# Substitutions at a nanobody interface with a SiaC family protein

## Sequences and binding site

Target, a SiaC family regulatory phosphoprotein domain-containing protein from unclassified Bacteroidota (possibly a single domain of it): MKPLIIEPTFDTPEIVLDKQKGHFSFSGRSMPENPKEFFNPIIEWIDSYMKNPLNETHVIFKLEYFNTVSSRRIMEILEQFSELLNSGNKIKIDWYYEENDLDMKKAGEEFSIIVGIPIETLIVN

Starting binder, a 122-residue nanobody: QVQLVESGGGSVQPGGSLRLSCVVSGYTSGIDLYGWFRQVPGKGLEWVSGIWSDGSKTYYADSVKGRFTISQDNAKNTVYLQMNSLKPEDTAMYYCAAVEFSDPTSAVDIYWGKGTQVTVSS

Backbone model:
């Protein structure tokens, strides 16, 4: 399965989805001008990954900012990964926040509730 | 502020059906997602189902897939949970929730109803 790697811009996050290396990360700022165009390849990649996932999947979110449209896409992505629990696979989701960004910490906690999966909130070093 | 009021709970025999309603009032234009959750006393809150406020997609926990259906009627500001083929393990307090995403703070806010009891027993 080919990795999906998207370079960051000021308005779009870095995406690294690499099954062979076991690396799954979303970092930076998310306010894409065309959210469907940006997120559809990501959602499609994850759909394909779910057909034959690793025994353990570790996903990292290090987002500095995201807008309302991205919040919806983040929720969809988290819901896709939550299907691993239904198949008996292990999922670990780390949600990083800057020490002074308690709203970002709260967002990770609330996503955990609304998707029904454990998300660990961690301070960025 | 958003208020949610659940109704339609009650007692049924295994295999029976119930339809839960959640009437939503207040400032609803900012709500992105509605959900149903349930809780058995002494246990954690369990997510059951979700629906985008624009109706674009629905989500279900594996334990209820094929038996429960979430829906909404935006003209009535009401979210429904149709529960069929009920099992004793579906016995719980059921809560409706509304979720608001906020741009300026990357915040997620959840508004909760007070719950309606569902009891499935022979």
């Amino acid at each position: 399965m080919k990795p999906l790697i998207i370079e960051p811009t000021f308005d779009t996050p870095e995406i690294v989805l690499d099954k062979q290396k076991g690396h799954f990360s979303f970092s930076g700022r998310s306010m894409p001008e065309n959210p469907k165009e940006f997120f559809n390849p990501i959602i499609e990649w994850i759909d394909s990954y779910m057909k034959n996932p690793l025994n353990e999947t570790h996903v990292i979110f290090k987002l500095e900012y995201f807008n309302t449209v991205s919040s919806r896409r983040i929720m969809e992505i988290l819901e896709q990964f939550s299907e691993l629990l239904n198949s008996g696979n292990k999922i670990k989701i780390d949600w990083y926040y800057e020490e002074n960004d308690l709203d970002m910490k709260k967002a990770g906690e609330e996503f955990s509730i609304i998707v029904g999966i454990p998300i660990e909130t961690l301070i960025v070093n | 502020q958003v208020q949610l009021v659940e109704s339609g709970g009650g007692s049924v025999q295994p295999g029976g059906s119930l339809r839960l309603s959640c009437v939503v009032s207040g400032y609803t234009s900012g709500i992105d997602l509605y959900g149903w959750f349930r809780q058995v006393p002494g246990k954690g809150l369990e997510w059951v189902s979700g629906i985008w406020s624009d109706g674009s997609k629905t989500y279900y926990a594996d334990s209820v897939k094929g038996r429960f259906t979430i829906s909404q009627d935006n003209a009535k500001n009401t979210v429904y949970l149709q529960m069929n083929s009920l099992k004793p393990e579906d016995t719980a307090m059921y809560y409706c929730a509304a979720v608001e995403f906020s741009d300026p703070t990357s915040a997620v806010d959840i508004y909760w109803g007070k719950g309606t009891q569902v009891t499935v027993s022979s």

The site was a largely helical surface of the target. One stretch included Thr68, Ser71, Arg72, Met75 and Glu79, and another included Lys106, Ala107, Glu110, Phe111, Ile113 and Ile114. A loop bearing Tyr65, Phe66 and Asn67 adjoined them. The nanobody engaged this surface through its three complementarity-determining regions (CDRs) and several framework residues. Numbering is sequential along each chain and follows no antibody scheme.

All structures were computed, and every effect on binding is a prediction drawn from them, not a measurement. Each step was made on, and compared with, the best design up to that point, called the parent.

## The helical face

In step 1, according to the model, V108K likely diminished binding by a large margin. Val108, in the binder's CDR3, had rested against target Ala107, Glu110 and Phe111. The lysine variant could not be placed on the target with confidence, so its contacts were unknown. A long, charged side chain probably suited this compact, mostly nonpolar spot poorly, despite the nearby glutamate. Valine was retained.

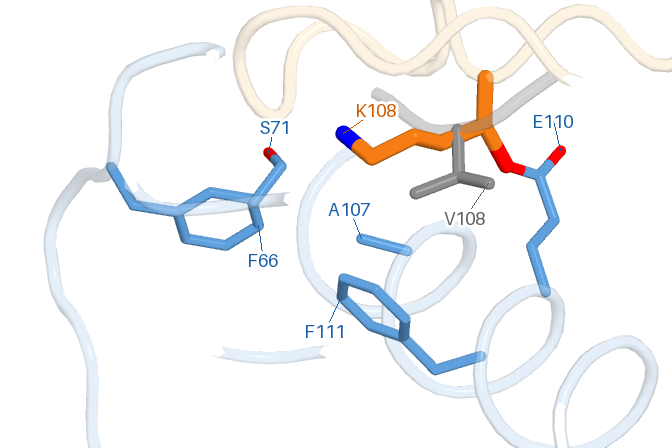
V108K beside target Phe66, Ser71, Ala107, Glu110 and Phe111, with the old side chain gray, the new one orange and target residues blue. Here and below, any dashes link polar atoms that lie close in one sampled model; the text goes by what most predictions agree on, which may be fewer bonds.

Judged against the parent, W52F in step 2 conferred essentially no change in predicted binding. Trp52 of CDR2 lay against target Arg72 and Met75, and phenylalanine kept both contacts while also reaching Glu76. In this background, the smaller aromatic ring apparently covered the arginine and methionine side chains adequately. The substitution was not carried forward.

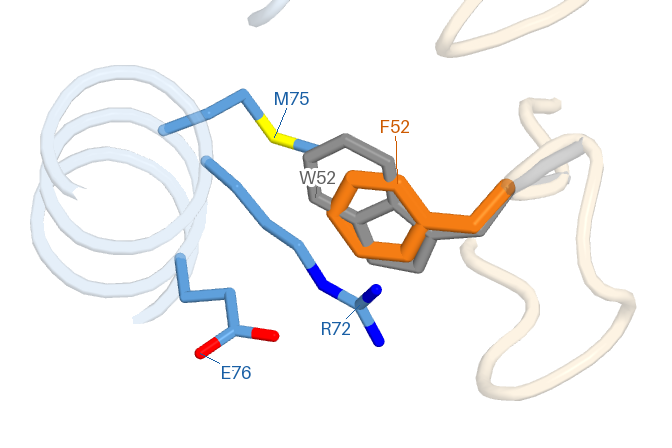
W52F with target Arg72, Met75 and Glu76.

Step 3 introduced L33Y, and predicted binding improved relative to the parent. Leu33 of CDR1 had contacted only target Met75. Tyrosine kept that contact and extended to Ile114, which the binder's Phe101 ceased to touch. Aromatic rings pair well with methionine, and this one may have filled the space between the two helical stretches better than leucine. The variant became the parent.

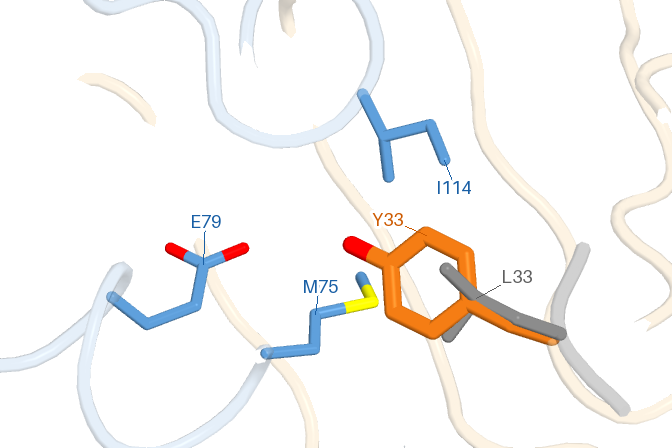
L33Y with target Met75, Glu79 and Ile114.

## CDR3 and the target loop

The model indicated that D103E, in step 4, likely had no effect on binding. The binder's Asp103 had contacted target Asn67 and Thr68, hydrogen bonding to the threonine's side chain and backbone. The longer glutamate kept only nonbonded contact with Thr68. Meanwhile, binder Thr105 gained a hydrogen bond to the target's own Asp103, and binder Ser106 reached target Met104. These gains may have offset the losses, and the parent was kept.

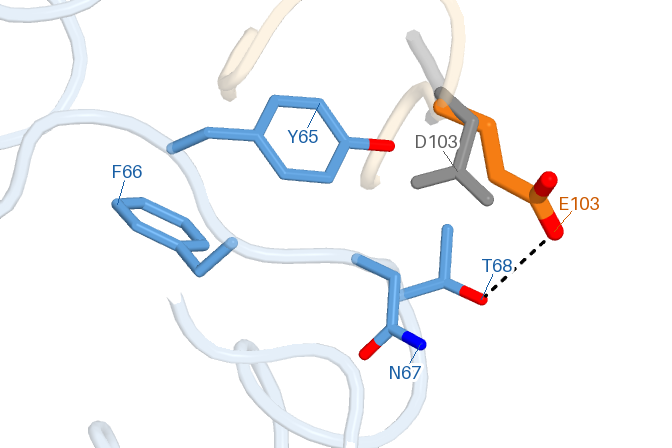
D103E with target Tyr65, Phe66, Asn67 and Thr68.

Compared with the parent, F101P and D109L together in step 5 conferred weaker predicted binding. The binder's Phe101 had spanned target Thr68, Ser71, Arg72, Met75 and Phe111, whereas proline reached only Met75. Leu109 lost the aspartate's salt bridge to target Lys106 and found no stable partner. Binder Asp103 also lost its hydrogen bonds to Thr68, and new contacts elsewhere, including binder Tyr33 with target Glu79, did not compensate. Removing a broad ring and constraining the CDR3 backbone was a plausible cause, but the pair did not separate the two effects. Neither was kept.

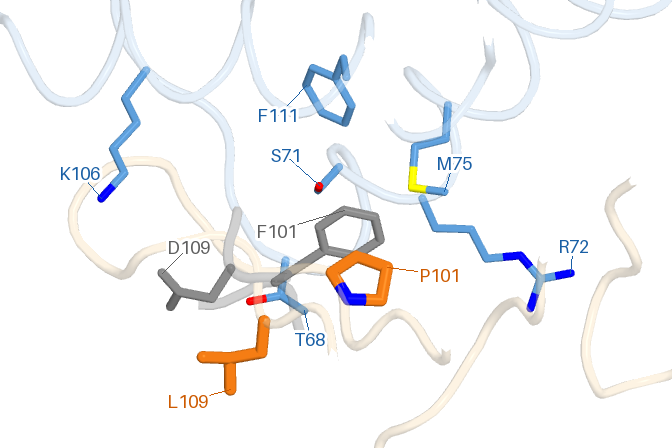
F101P and D109L with target Thr68, Ser71, Arg72, Met75, Lys106 and Phe111.

With P104E in step 6, predicted binding remained about level with the parent. Both proline and glutamate at this binder position only grazed target Tyr65. The neighboring binder Asp103 gained backbone hydrogen bonds to target Tyr65 and Thr68 but lost contact with Asn67. Position 104 seemed too peripheral for this exchange to matter, and proline stayed.

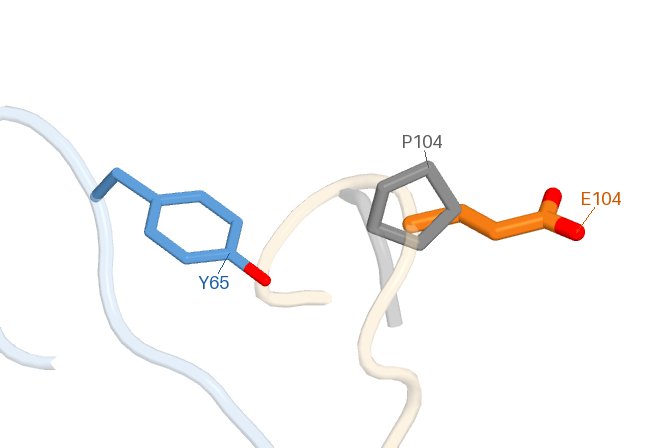
P104E with target Tyr65.

## Charged contacts at target Arg72 and Lys106

In step 7, the model suggested that D54N likely weakened binding. Asp54 of CDR2 had formed a salt bridge with target Arg72, while the similarly sized but neutral asparagine made no lasting contact. The binder's Asp32 took up a salt bridge with the arginine, without making up the difference. This pointed to a need for negative charge at position 54, where aspartate was retained.

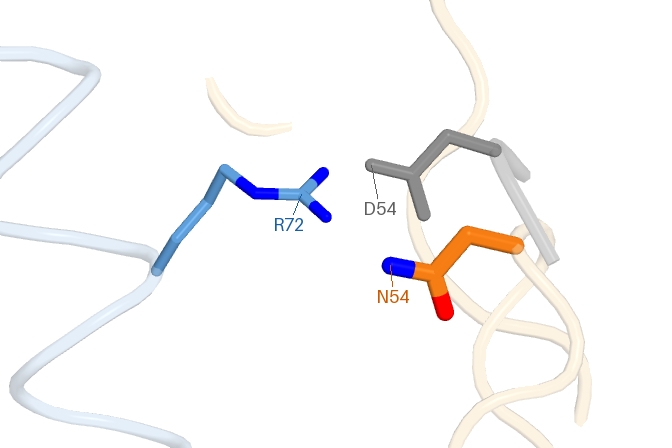
D54N with target Arg72.

Set against the parent, D109T in step 8 conferred no appreciable change in predicted binding. Threonine gave up the salt bridge between binder Asp109 and target Lys106 and made no persistent contact of its own. Solvent-exposed ion pairs often contribute little, which may have applied here. The result also made proline the likelier source of the loss in step 5, although leucine at 109 was never tested alone. The parent was unchanged.

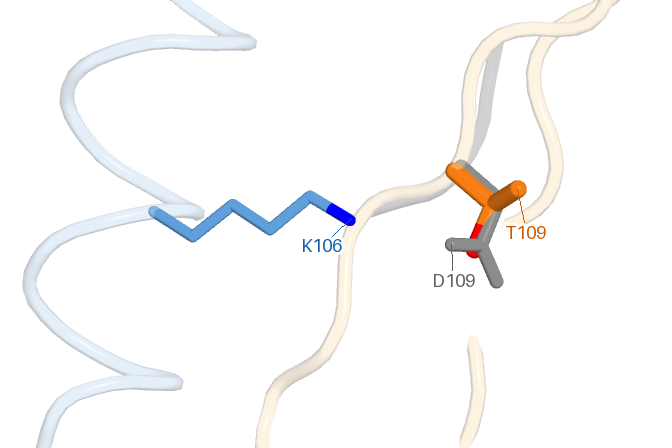
D109T with target Lys106.

## Contacts around the rim of the site

Step 9 combined Y59L and I110V, and predicted binding improved over the parent. Tyr59 of CDR2 had lain against target Glu79, which leucine only brushed. In CDR3, Val110 kept the isoleucine's contacts with target Glu110 and Ile114 but not Ile113. Binder Tyr33 lost Ile114 and binder Phe37 lost Ile113, while binder Asp103 gained a hydrogen bond to target Tyr65. The smaller side chains may have let the nanobody settle differently, but the contacts did not clearly explain the gain, and neither substitution could be credited alone. Both entered the new parent.

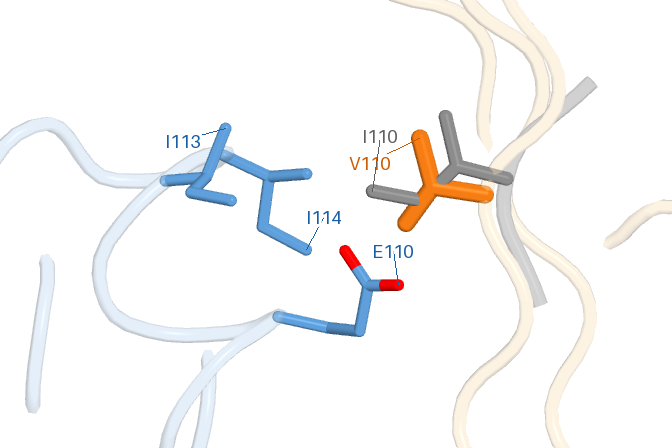
I110V with target Glu110, Ile113 and Ile114.

By the model's account, D32N in step 10 likely reduced binding. Asp32 of CDR1 had no stable target contact, and asparagine made only a glancing one with target Thr68. Binder Phe101 lost contact with target Arg72, while binder Thr105 gained a hydrogen bond to target Asp103. Since Asp32 had reached Arg72 in step 7, its charge may have helped through longer-range attraction. Aspartate was kept.

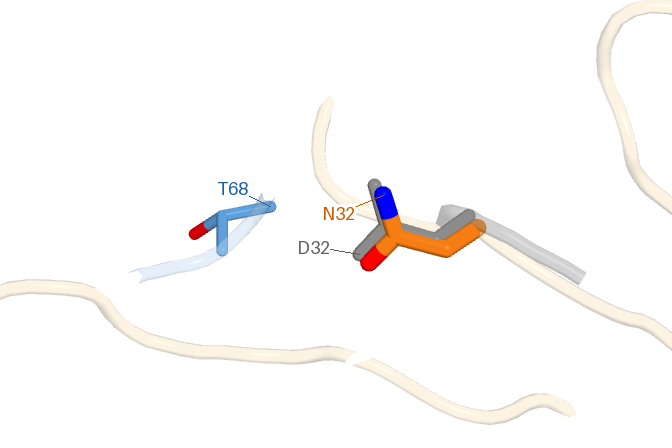
D32N with target Thr68.

Judged against the current parent, D103E, repeated in step 11, again conferred little change in predicted binding. This time the binder's glutamate preserved the contacts with target Asn67 and Thr68, including the hydrogen bond to the Thr68 backbone, but lost the bond to Tyr65. Binder Thr105 once more bonded to target Asp103. Either acidic residue appeared acceptable beside this loop, and the substitution was not adopted.

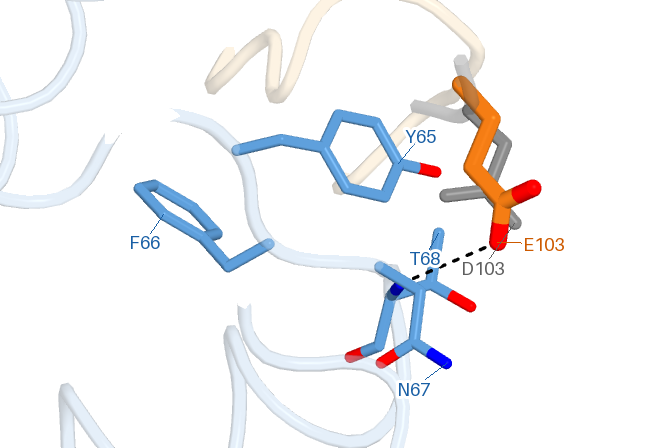
D103E with target Tyr65, Phe66, Asn67 and Thr68.

## Packing near target Met75 and Ile114

Step 12 paired W52F with the reversion V110I, and predicted binding deteriorated sharply relative to the parent. As before, binder Phe52 contacted target Arg72, Met75 and Glu76, and Ile110 touched the same target residues as valine, Glu110 and Ile114. Binder Tyr33, Phe37 and Trp47 regained contacts around target Ile113 and Ile114, but Phe101 lost Thr68 and Phe111, and Thr105 lost target Asp103. The larger residue at 110 may have shifted the binder at the expense of central CDR3 packing. W52F had been neutral only in an earlier background, however, so a joint effect remained possible. Both were discarded.

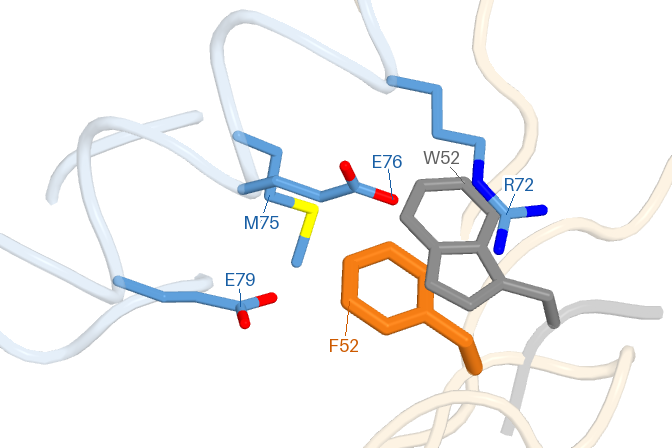
W52F with target Arg72, Met75, Glu76 and Glu79.

In step 13, the model indicated that G30S likely left binding unaffected. Neither glycine nor serine at this CDR1 position engaged the target in any sustained way, consistent with a small polar side chain being tolerated away from the interface. Glycine remained.

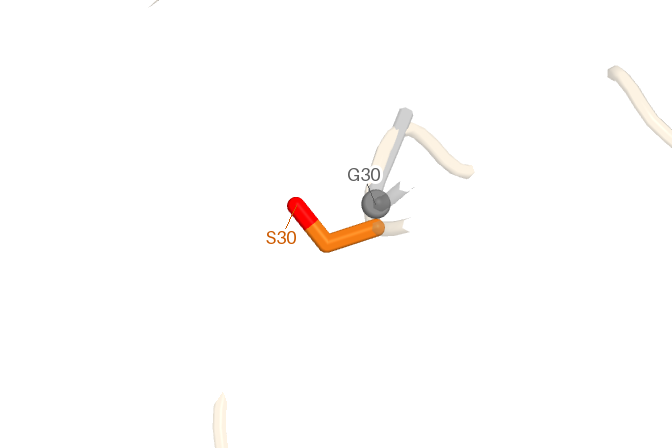
G30S, with no target residue near enough to be drawn.

Relative to the parent, Y33W in step 14 conferred diminished predicted binding. Tryptophan contacted target Met75 as tyrosine had, but binder Phe101 lost Thr68 and Arg72. The bulkier ring gained no new partner and may have crowded CDR3. Together with step 3, this suggested a size optimum at position 33, where tyrosine was retained.

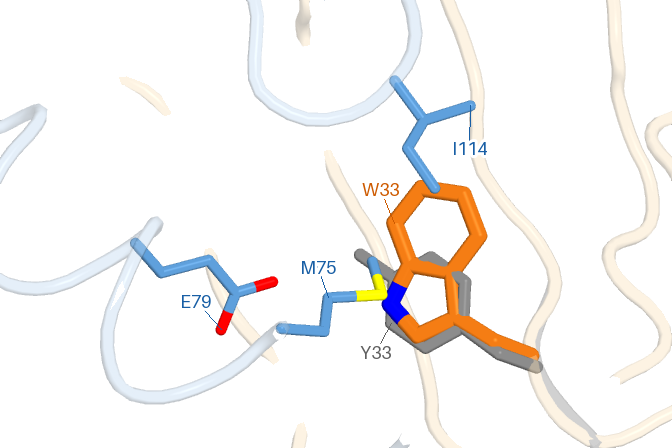
Y33W with target Met75, Glu79 and Ile114.

Step 15 introduced L59I and F101M, and predicted binding fell far below that of the parent. Binder Ile59 made fuller contact with target Glu79 than leucine had. Met101 touched target Ser71, Arg72 and Met75 and formed a backbone hydrogen bond to Thr68, but lacked the phenylalanine's contact with Phe111. Binder Asp103 also lost its contacts with target Tyr65 and Asn67, and Thr105 lost target Asp103. As in step 5, removal of the aromatic ring coincided with a loosened CDR3, though an effect of Ile59 could not be excluded. Neither substitution was kept.

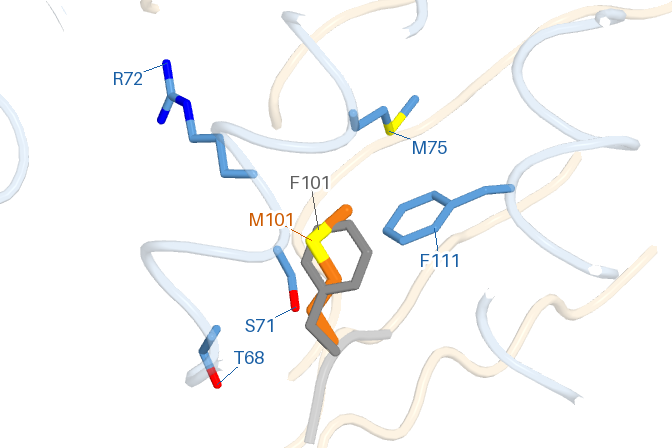
F101M with target Thr68, Ser71, Arg72, Met75 and Phe111.

## The resulting design and the target's preferences

The best design was that of step 9, carrying L33Y, Y59L and I110V. Its predicted binding was far better than that of the starting nanobody, and its modeled interface was of moderate confidence.

Final sequence: QVQLVESGGGSVQPGGSLRLSCVVSGYTSGIDYYGWFRQVPGKGLEWVSGIWSDGSKTLYADSVKGRFTISQDNAKNTVYLQMNSLKPEDTAMYYCAAVEFSDPTSAVDVYWGKGTQVTVSS

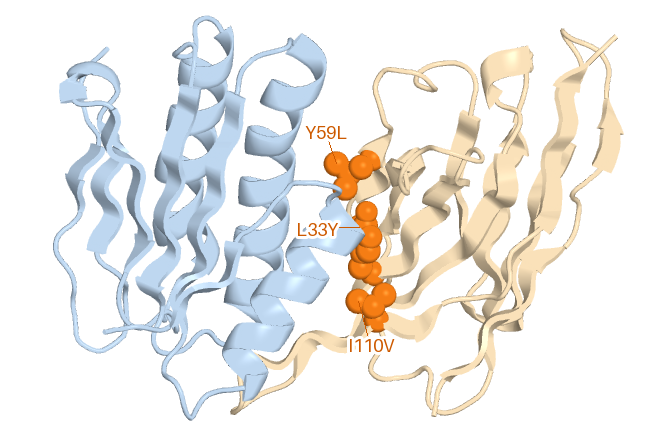
The whole final complex, with the target pale blue, the binder pale orange and side chains that differ from the start as orange spheres.

The predictions favored a nonpolar core on the target's helices. In the binder, this meant a compact hydrophobic residue at 108 against target Ala107 and Phe111, and tyrosine over leucine or tryptophan at 33 against Met75. It also meant an aromatic ring at 52 over Arg72 and Met75, and probably phenylalanine at 101, linking Thr68 and Arg72 to Phe111. Leu59 and Val110 were favored as a pair.

Negative charge was favored near target Arg72, at binder positions 54 and 32, and either acidic residue served at 103 beside the target loop. The salt bridge from binder position 109 to Lys106 appeared dispensable, and positions 30 and 104 tolerated the changes tried. The predictions argued against lysine at 108, tryptophan at 33, neutralizing Asp54 or Asp32, combining Phe52 with Ile110 in the final design, and, on the evidence of paired substitutions only, replacing Phe101.